Side-chain edits to an antibody Fv modelled against a DUF424 domain-containing protein

The starting design is an antibody Fv whose heavy chain (HC) makes most of the contact with the target, a DUF424 domain-containing protein, while the light chain (LC) covers one edge. The structures and all effects on binding come from prediction, so they are plausible estimates and not measurements. Residues are numbered sequentially along each chain, not by an antibody scheme.

Target: MQFACKIYKGEEILLAVCDKDLLGKKLKYNNFIFEIKESFYFDKFVDENEIKSLLKEATIINLVGNNIAKLAEKLKYIQKKDIIIIEGIAHVQIYKI

Starting design: VH: QVQLVQSGAEVKKPGASVKVSCKASGYTFTPPEISWVRQAPGQGLEWMGVIFFDGFTKYAQKLQGRVTMTTDTSTSTAYMELRSLRSDDTAVYYCARIRYPGLDVWGQGTTVTVSS VL: DIQMTQSPSSLSASVGDRVTITCRASEDISSRLSWYQQKPGKAPKLLIYAAEELHTGVPSRFSGSGSGTDFTLTISSLQPEDFATYYCQQSYNTWTFGQGTKLEIK

Predicted complex (target, then binder):
């Protein structure tokens, strides 16, 4: 399974990941339209093995999609309560401790 | 050194709007996640909302419908707009950066006075 | 929104005293709690994050404890510069603050 991701390096390491099929989609949340922008989420496509390595390195994790959220929960980076559901799609942002 | 520098004090009439800016500096490249917090004179801190790196926003229930938070990633600036101002919106408005589920860097504050 | 209730609302203590301030959440927030110090006319400063983690540069006399709904900030030996108002904040959902605890030095 492949994911879109982009890495932002500064004083923190932000990993932005979304399920591949969600790039460019727009979701309605309350009175707000949330767009899953390529400019934020996409630099390259990666598989699960590479995601495991990237999740270990990141200090901030931003995830959109039910597949990436399930993987991150399985790997114990997030808990179910960290997830916000927007039109049936998981959205998570977490600061690792 | 990371800093948040806010726009200057504002005086407004009831019914007007105010838009406060918060410019992040000291990064080479990172869009900041910003929470907005206000404090009425002699009162405690009141969380207003947050804007995440991806543009997703979450607002305090009390302010839903009156507040809009945005960012401009090209200028590393966050904005908070509060509409339909009332006298009880008089407060110091802070922006703050999110880190380790805490607010680790705070702007200097922007005083907004709403009076007739 | 999750309600955060601090106790006490104010207290007076002497230099050298051990001070304890508590914070109770209206629902389980795990360890997603921060403590802030605010002096008059100044922006708040982060003291503790993730319930127990000391922020960089904060004196070791400050400590935090708790998880779930009940949390405590402790100052082990009060100093004159610790006169301030202290706030807890949950970051589980809608990031609400407690009402504050004003600490006065006798």
């Amino acid at each position: 399974m492949q994911f879109a991701c982009k890495i932002y390096k500064g004083e923190e390491i932000l990993l932005a990941v979304c399920d591949k099929d969600l790039l460019g989609k727009k979701l309605k949340y309350n009175n707000f339209i949330f767009e899953i922008k390529e400019s934020f989420y996409f630099d390259k496509f990666v598989d699960e093995n590479e995601i495991k390595s990237l999740l270990k390195e990141a200090t901030i994790i931003n995830l959109v999609g039910n597949n990436i959220a399930k993987l991150a929960e399985k790997l114990k980076y997030i808990q179910k309560k960290d997830i916000i559901i927007i039109e049936g799609i998981a959205h998570v942002q977490i600061y690792k401790i | 050194q990371v800093q948040l520098v806010q726009s200057g004090a504002e005086v407004k009439k009831p019914g007007a709007s105010v838009k406060v800016s918060c410019k992040a500096s000291g990064y080479t490249f990172t869009p900041p996640e910003i929470s907005w917090v206000r404090q009425a004179p002699g009162q405690g801190l009141e969380w207003m909302g947050v804007i995440f790196f991806d543009g997703f926003t979450k607002y305090a229930q009390k302010l839903q419908g009156r507040v809009t938070m945005t960012t401009d990633t090209s200028t590393s600036t966050a904005y908070m707009e509060l509409r339909s101002l009332r006298s009880d919106d008089t407060a110091v408005y802070y922006c703050a950066r999110i880190r380790y589920p805490g607010l680790d860097v705070w702007g200097q504050g922007t005083t907004v006075t709403v009076s007739s | 929104d999750i309600q955060m209730t601090q106790s006490p609302s104010s207290l007076s203590a002497s230099v050298g005293d051990r001070v304890t301030i508590t914070c109770r959440a209206s629902e389980d927030i795990s360890s997603r709690l921060s403590w802030y110090q605010q002096k008059p006319g100044k922006a708040p400063k982060l003291l503790i994050y993730a319930a127990e983690e000391l922020h960089t540069g904060v004196p070791s006399r400050f400590s935090g404890s708790g998880s779930g709904t009940d949390f405590t900030l402790t100052i082990s030996s009060l100093q004159p510069e610790d006169f301030a108002t202290y706030y807890c904040q949950q970051s589980y959902n809608t990031w609400t603050f407690g009402q504050g605890t004003k600490l006065e030095i006798k």

In CDR-H2, HC F52, F53 and F56 lie against a largely hydrophobic target surface, and HC D54 hydrogen-bonds to target Y41, N62 and H91. HC E33 hydrogen-bonds to target Q93 and Y95, with HC I98 also against that tyrosine and HC F29 against target Y8. HC R97 and R99 form salt bridges with target E11 and E12, respectively. At the edge, LC R32 pairs with target D82, LC Y92 rests on target K81, and LC A50 meets target I97. Each candidate is made from the running best, initially this design, and compared with it.

1. HC I98L/LC Y92F gives a predicted loss. Originally, HC I98 touches target Y95 and LC Y92 touches target K81, but the candidate cannot be placed reliably, so its contacts are unknown. One edit moves a side-chain branch and the other removes a hydroxyl. Either could be responsible, and neither is kept.

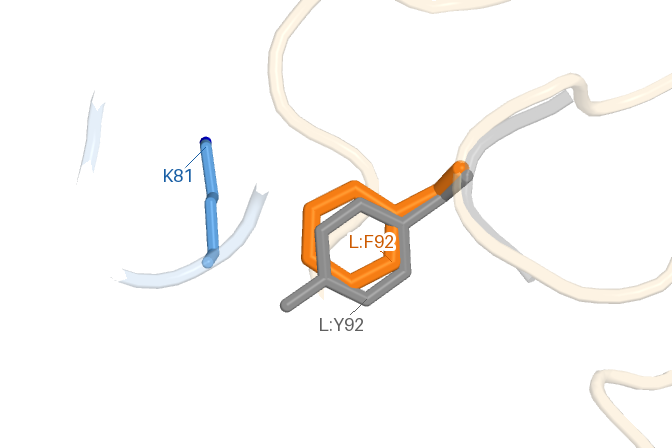
LC Y92F near target K81, with the candidate overlaid on the earlier design's pose; in the close-ups, old side chains are gray, new ones orange and target residues blue. Only one of the repeated predictions is pictured each time, with dashes for its possible hydrogen bonds; the description keeps to bonds found in a majority of the models.

2. HC E33D also leads to a predicted loss. The glutamate hydrogen-bonds to target Q93 and Y95, whereas the aspartate version has no dependable pose. The charge is unchanged, which suggests that the extra methylene of glutamate matters. HC E33 stays.

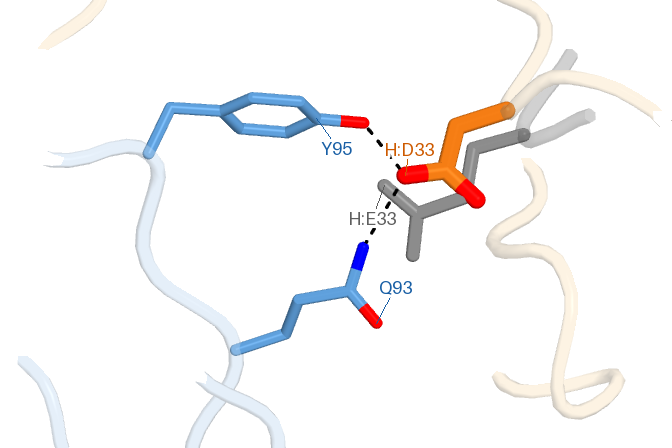
HC E33D beside target Q93 and Y95.

3. HC K58L brings a large predicted gain. The lysine only grazes target I84, while leucine settles against it. A nonpolar side chain probably suits this strand isoleucine better than a flexible, charged one that is costly to shield from water. The candidate becomes the running best.

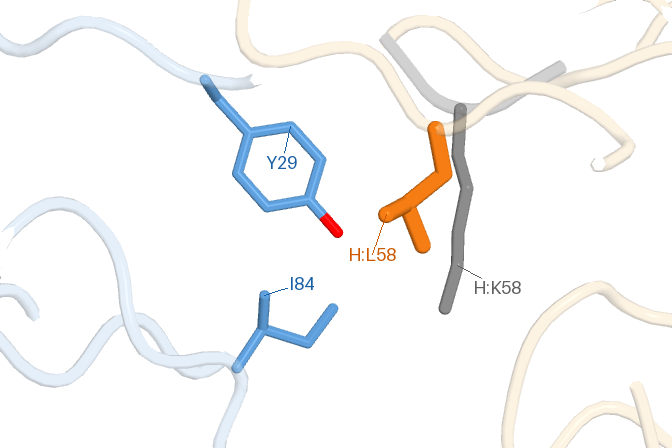
HC K58L with target Y29 and I84.

4. With LC Y92D, the prediction is a gain. In the running best, the tyrosine lies against target K81 and hydrogen-bonds to target Q79. Aspartate trades these contacts for a salt bridge with K81. Elsewhere, HC Q64 meets target N30, and LC R32 comes close to the like charge of K81. An acid plausibly helps by both pairing with the lysine and offsetting that repulsion. The edit is carried forward.

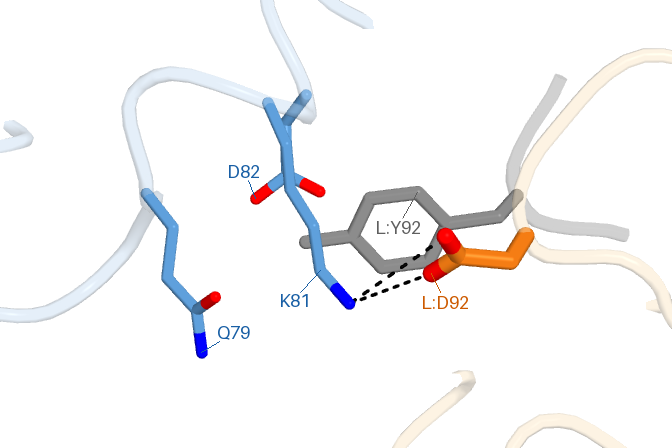
LC Y92D among target Q79, K81 and D82.

5. HC F56L produces a large predicted loss. The phenylalanine touches target Y29, F32, F34, I84, I86 and H91. Leucine retains most of these but gives up F32 and I84, while HC D54 adds a contact with target H91. In this setting, the smaller side chain may fill the broad patch less well. The running best is unchanged.

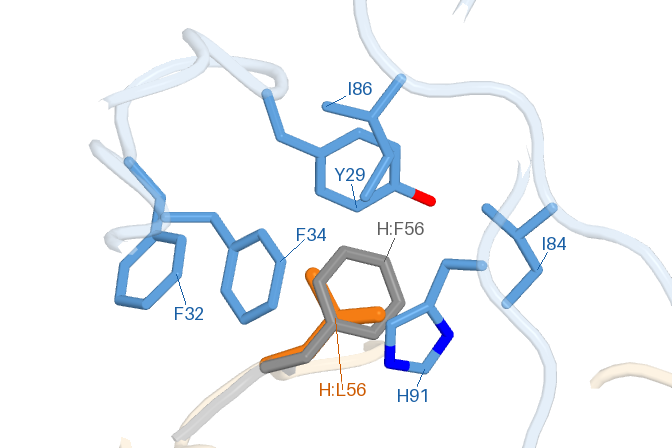
HC F56L with target Y29, F32, F34, I84, I86 and H91.

6. For HC F52T/D54F, the predicted loss is large, and no trustworthy pose emerges. The pair removes the ring that rests on target Q93 and the carboxylate that hydrogen-bonds to target Y41, N62 and H91. Although HC D54 sits among aromatics, including target F34 and F40, a phenylalanine could not replace its hydrogen bonds. That is a likely cost, but the two edits cannot be separated. Both are dropped.

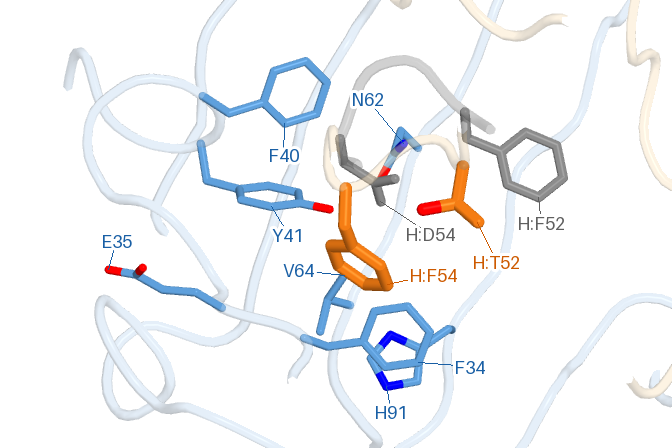
HC F52T/D54F near target F34, F40, Y41, N62 and H91.

7. LC I29V leaves predicted binding essentially unchanged. Isoleucine and valine alike only brush target K81, so the missing methyl group seems to matter little at this margin. The running best keeps isoleucine.

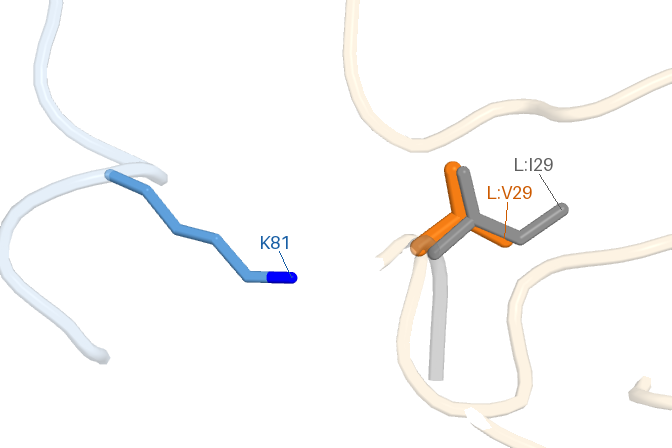
LC I29V next to target K81.

8. A large predicted loss follows HC F53L/R99S. HC F53 touches target L14 and F40, but leucine reaches only F40. HC R99 forms salt bridges with target E11 and E12, whereas serine just skims E12. HC Y100 gains contact with target E12 as HC F29 loses it, and HC Q64 leaves target N30. Reduced hydrophobic cover and lost charge pairing may both contribute. Neither edit is retained.

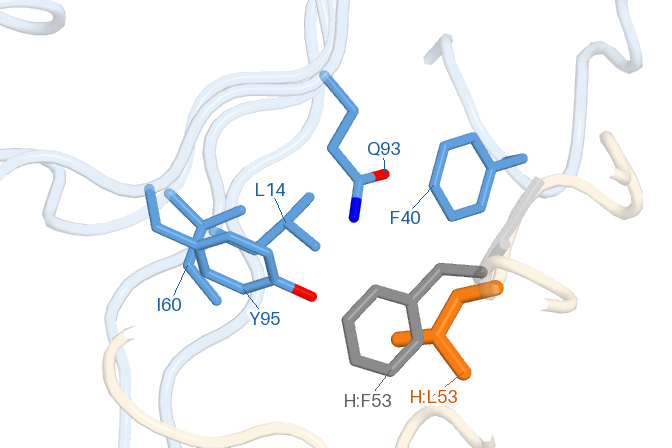
HC F53L with target L14, F40, I60, Q93 and Y95.

9. HC F56L/I98V yields a predicted gain. As in candidate 5, the leucine gives up target F32 and I84. Valine preserves the contact that HC I98 makes with target Y95 and adds a backbone hydrogen bond to it. HC F53 also reaches target Q93, while HC Q64 leaves target N30. Only HC I98V distinguishes this candidate from candidate 5, so it accounts for the reversal, perhaps because the shorter side chain lets the backbone approach Y95. Whether valine would help alongside HC F56 is untested. Both edits enter the running best.

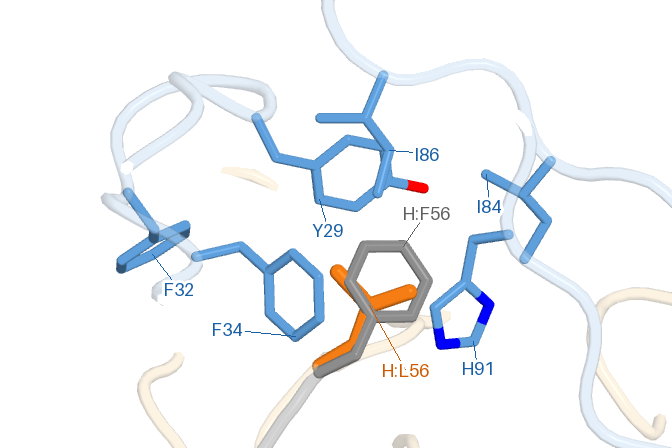
HC F56L amid target Y29, F32, F34, I84, I86 and H91.

10. HC E33D, now on the updated design, gives a large predicted loss. Aspartate keeps the hydrogen bonds to target Q93 and Y95, but HC R97 and R99 both lose their salt bridges to target E11. New contacts appear between HC L58 and target Y29, HC Y100 and target Y95, and LC Y49 and target I97. One reading, consistent with candidate 2, is that the shorter acid reaches its partners only by shifting the Fv at the expense of other contacts. Glutamate is kept.

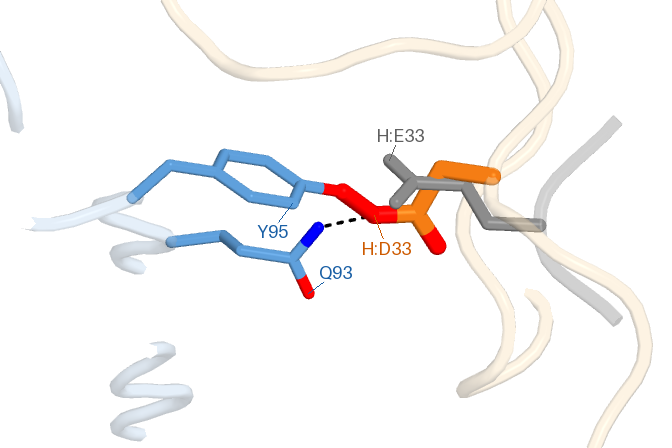
HC E33D with target Q93 and Y95.

11. HC F53M results in a predicted loss. Methionine still touches target L14, F40 and Q93, and adds a backbone hydrogen bond to Q93, but it loses target I60. Added contacts of HC F52 with target I84 and HC R99 with target E12 do not make up the difference. A broad, rigid ring probably fills this hydrophobic site better than a flexible chain, so HC F53 remains.

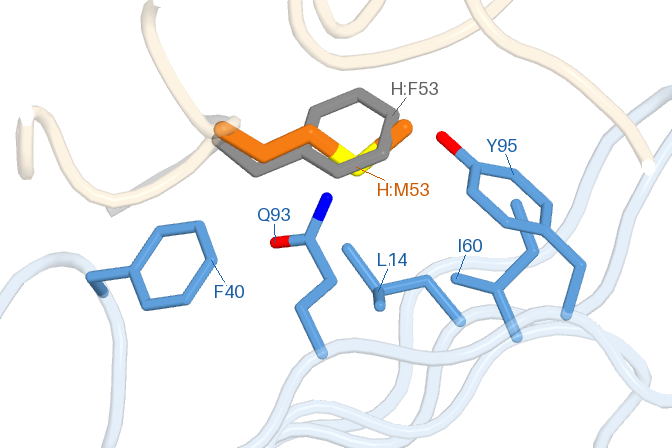
HC F53M among target L14, F40, I60, Q93 and Y95.

12. HC Y59L makes no appreciable predicted difference. The tyrosine touches target F32, while leucine has no consistent contact with the target. That peripheral contact therefore appears dispensable. The edit is not adopted.

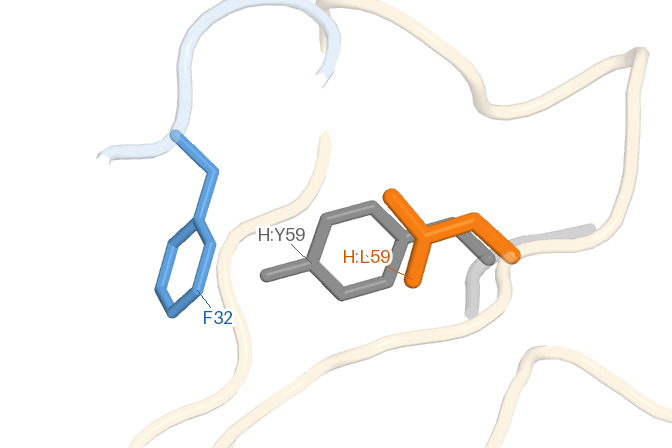
HC Y59L near target F32.

13. HC T57P/LC S30D delivers a predicted gain. The threonine scarcely reaches target Y29, whereas proline lies against target F32, which HC L56 now touches as well. The serine hydrogen-bonds to target K81, whereas aspartate forms a salt bridge with it and a hydrogen bond to target Q79. LC D92 also adds close contact with that lysine. Proline may steady CDR-H2 while the second acid strengthens the charge pairing, but their shares are unknown. Both edits are carried forward.

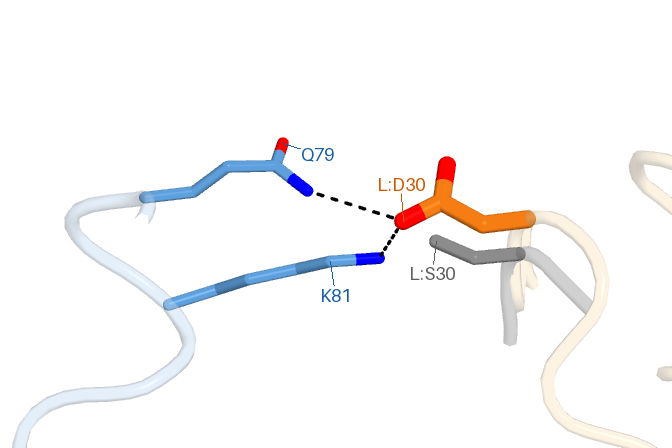
LC S30D beside target Q79 and K81.

14. The outcome of HC P57K is a large predicted loss. Lysine still touches target F32, and HC L58 gains contact with target Y29 and I84. However, HC F52 and F53 both lose contact with target Q93, including a backbone hydrogen bond from F53. Since the lost contacts lie elsewhere in the loop, proline may help hold its shape, and a long, charged side chain may disturb it. Proline stays.

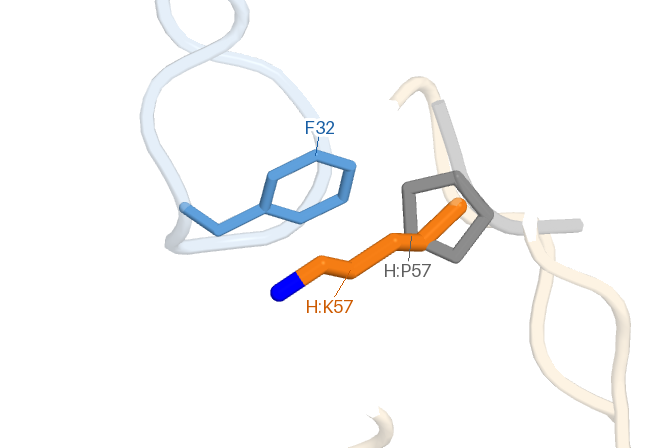
HC P57K against target F32.

15. HC F52D/G55E incurs a large predicted loss and leaves the pose uncertain. In the running best, HC F52 rests on target H91 and Q93, and HC G55 lies at the fringe of target F32. The edits remove a ring, replace a glycine that the turn may need, and crowd two more acids around HC D54. Any of these could explain the result, and neither edit is kept.

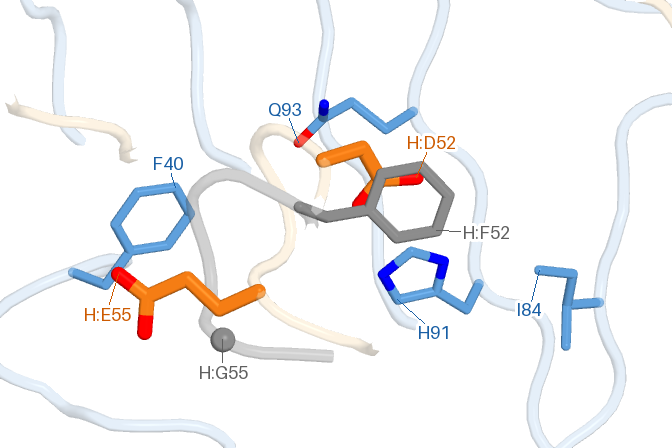
HC F52D/G55E, overlaid on the earlier design's pose, with target F40, I84, H91 and Q93.

The best design overall is candidate 13, which carries HC F56L/T57P/K58L/I98V and LC S30D/Y92D. It shows a large predicted gain over the start, and its interface is modelled with confidence.

Final design: VH: QVQLVQSGAEVKKPGASVKVSCKASGYTFTPPEISWVRQAPGQGLEWMGVIFFDGLPLYAQKLQGRVTMTTDTSTSTAYMELRSLRSDDTAVYYCARVRYPGLDVWGQGTTVTVSS VL: DIQMTQSPSSLSASVGDRVTITCRASEDIDSRLSWYQQKPGKAPKLLIYAAEELHTGVPSRFSGSGSGTDFTLTISSLQPEDFATYYCQQSDNTWTFGQGTKLEIK

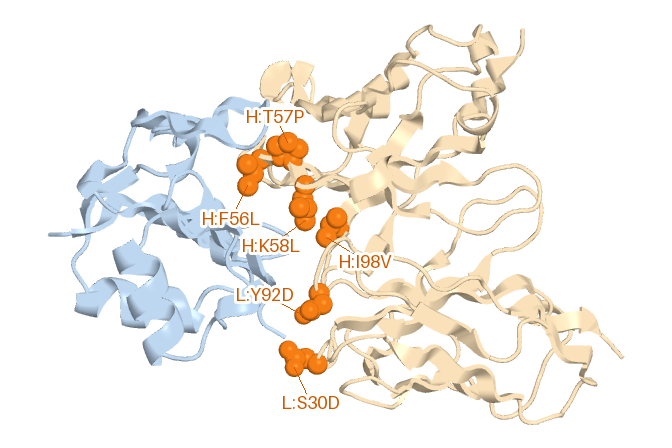
The final complex, with the target pale blue, the binder pale orange and side chains that differ from the start shown as orange spheres.

The predictions favor a binder that covers the target's hydrophobic surface with CDR-H2 while satisfying the polar groups within it. This means phenylalanine at HC 53 for target L14, F40 and I60, and proline at HC 57 beside target F32. Leucine is preferred to lysine at HC 58, although its contact with target I84 does not persist in every model. HC F52 and the hydrogen-bonding HC D54 look worth preserving, though they are only ever changed in paired edits. Target Y95 favors the reach of glutamate at HC 33 and, when HC 56 is leucine, valine at HC 98.

At the edges, the predictions favor complementary charges: HC R97 and R99 for target E11 and E12, LC R32 for target D82, and aspartate at LC 92, with probable support from LC D30, for target K81. They argue against shortening HC E33, putting methionine at HC 53 or lysine at HC 57, and making HC F56L without HC I98V. LC 29 and HC 59 appear to tolerate the substitutions tried.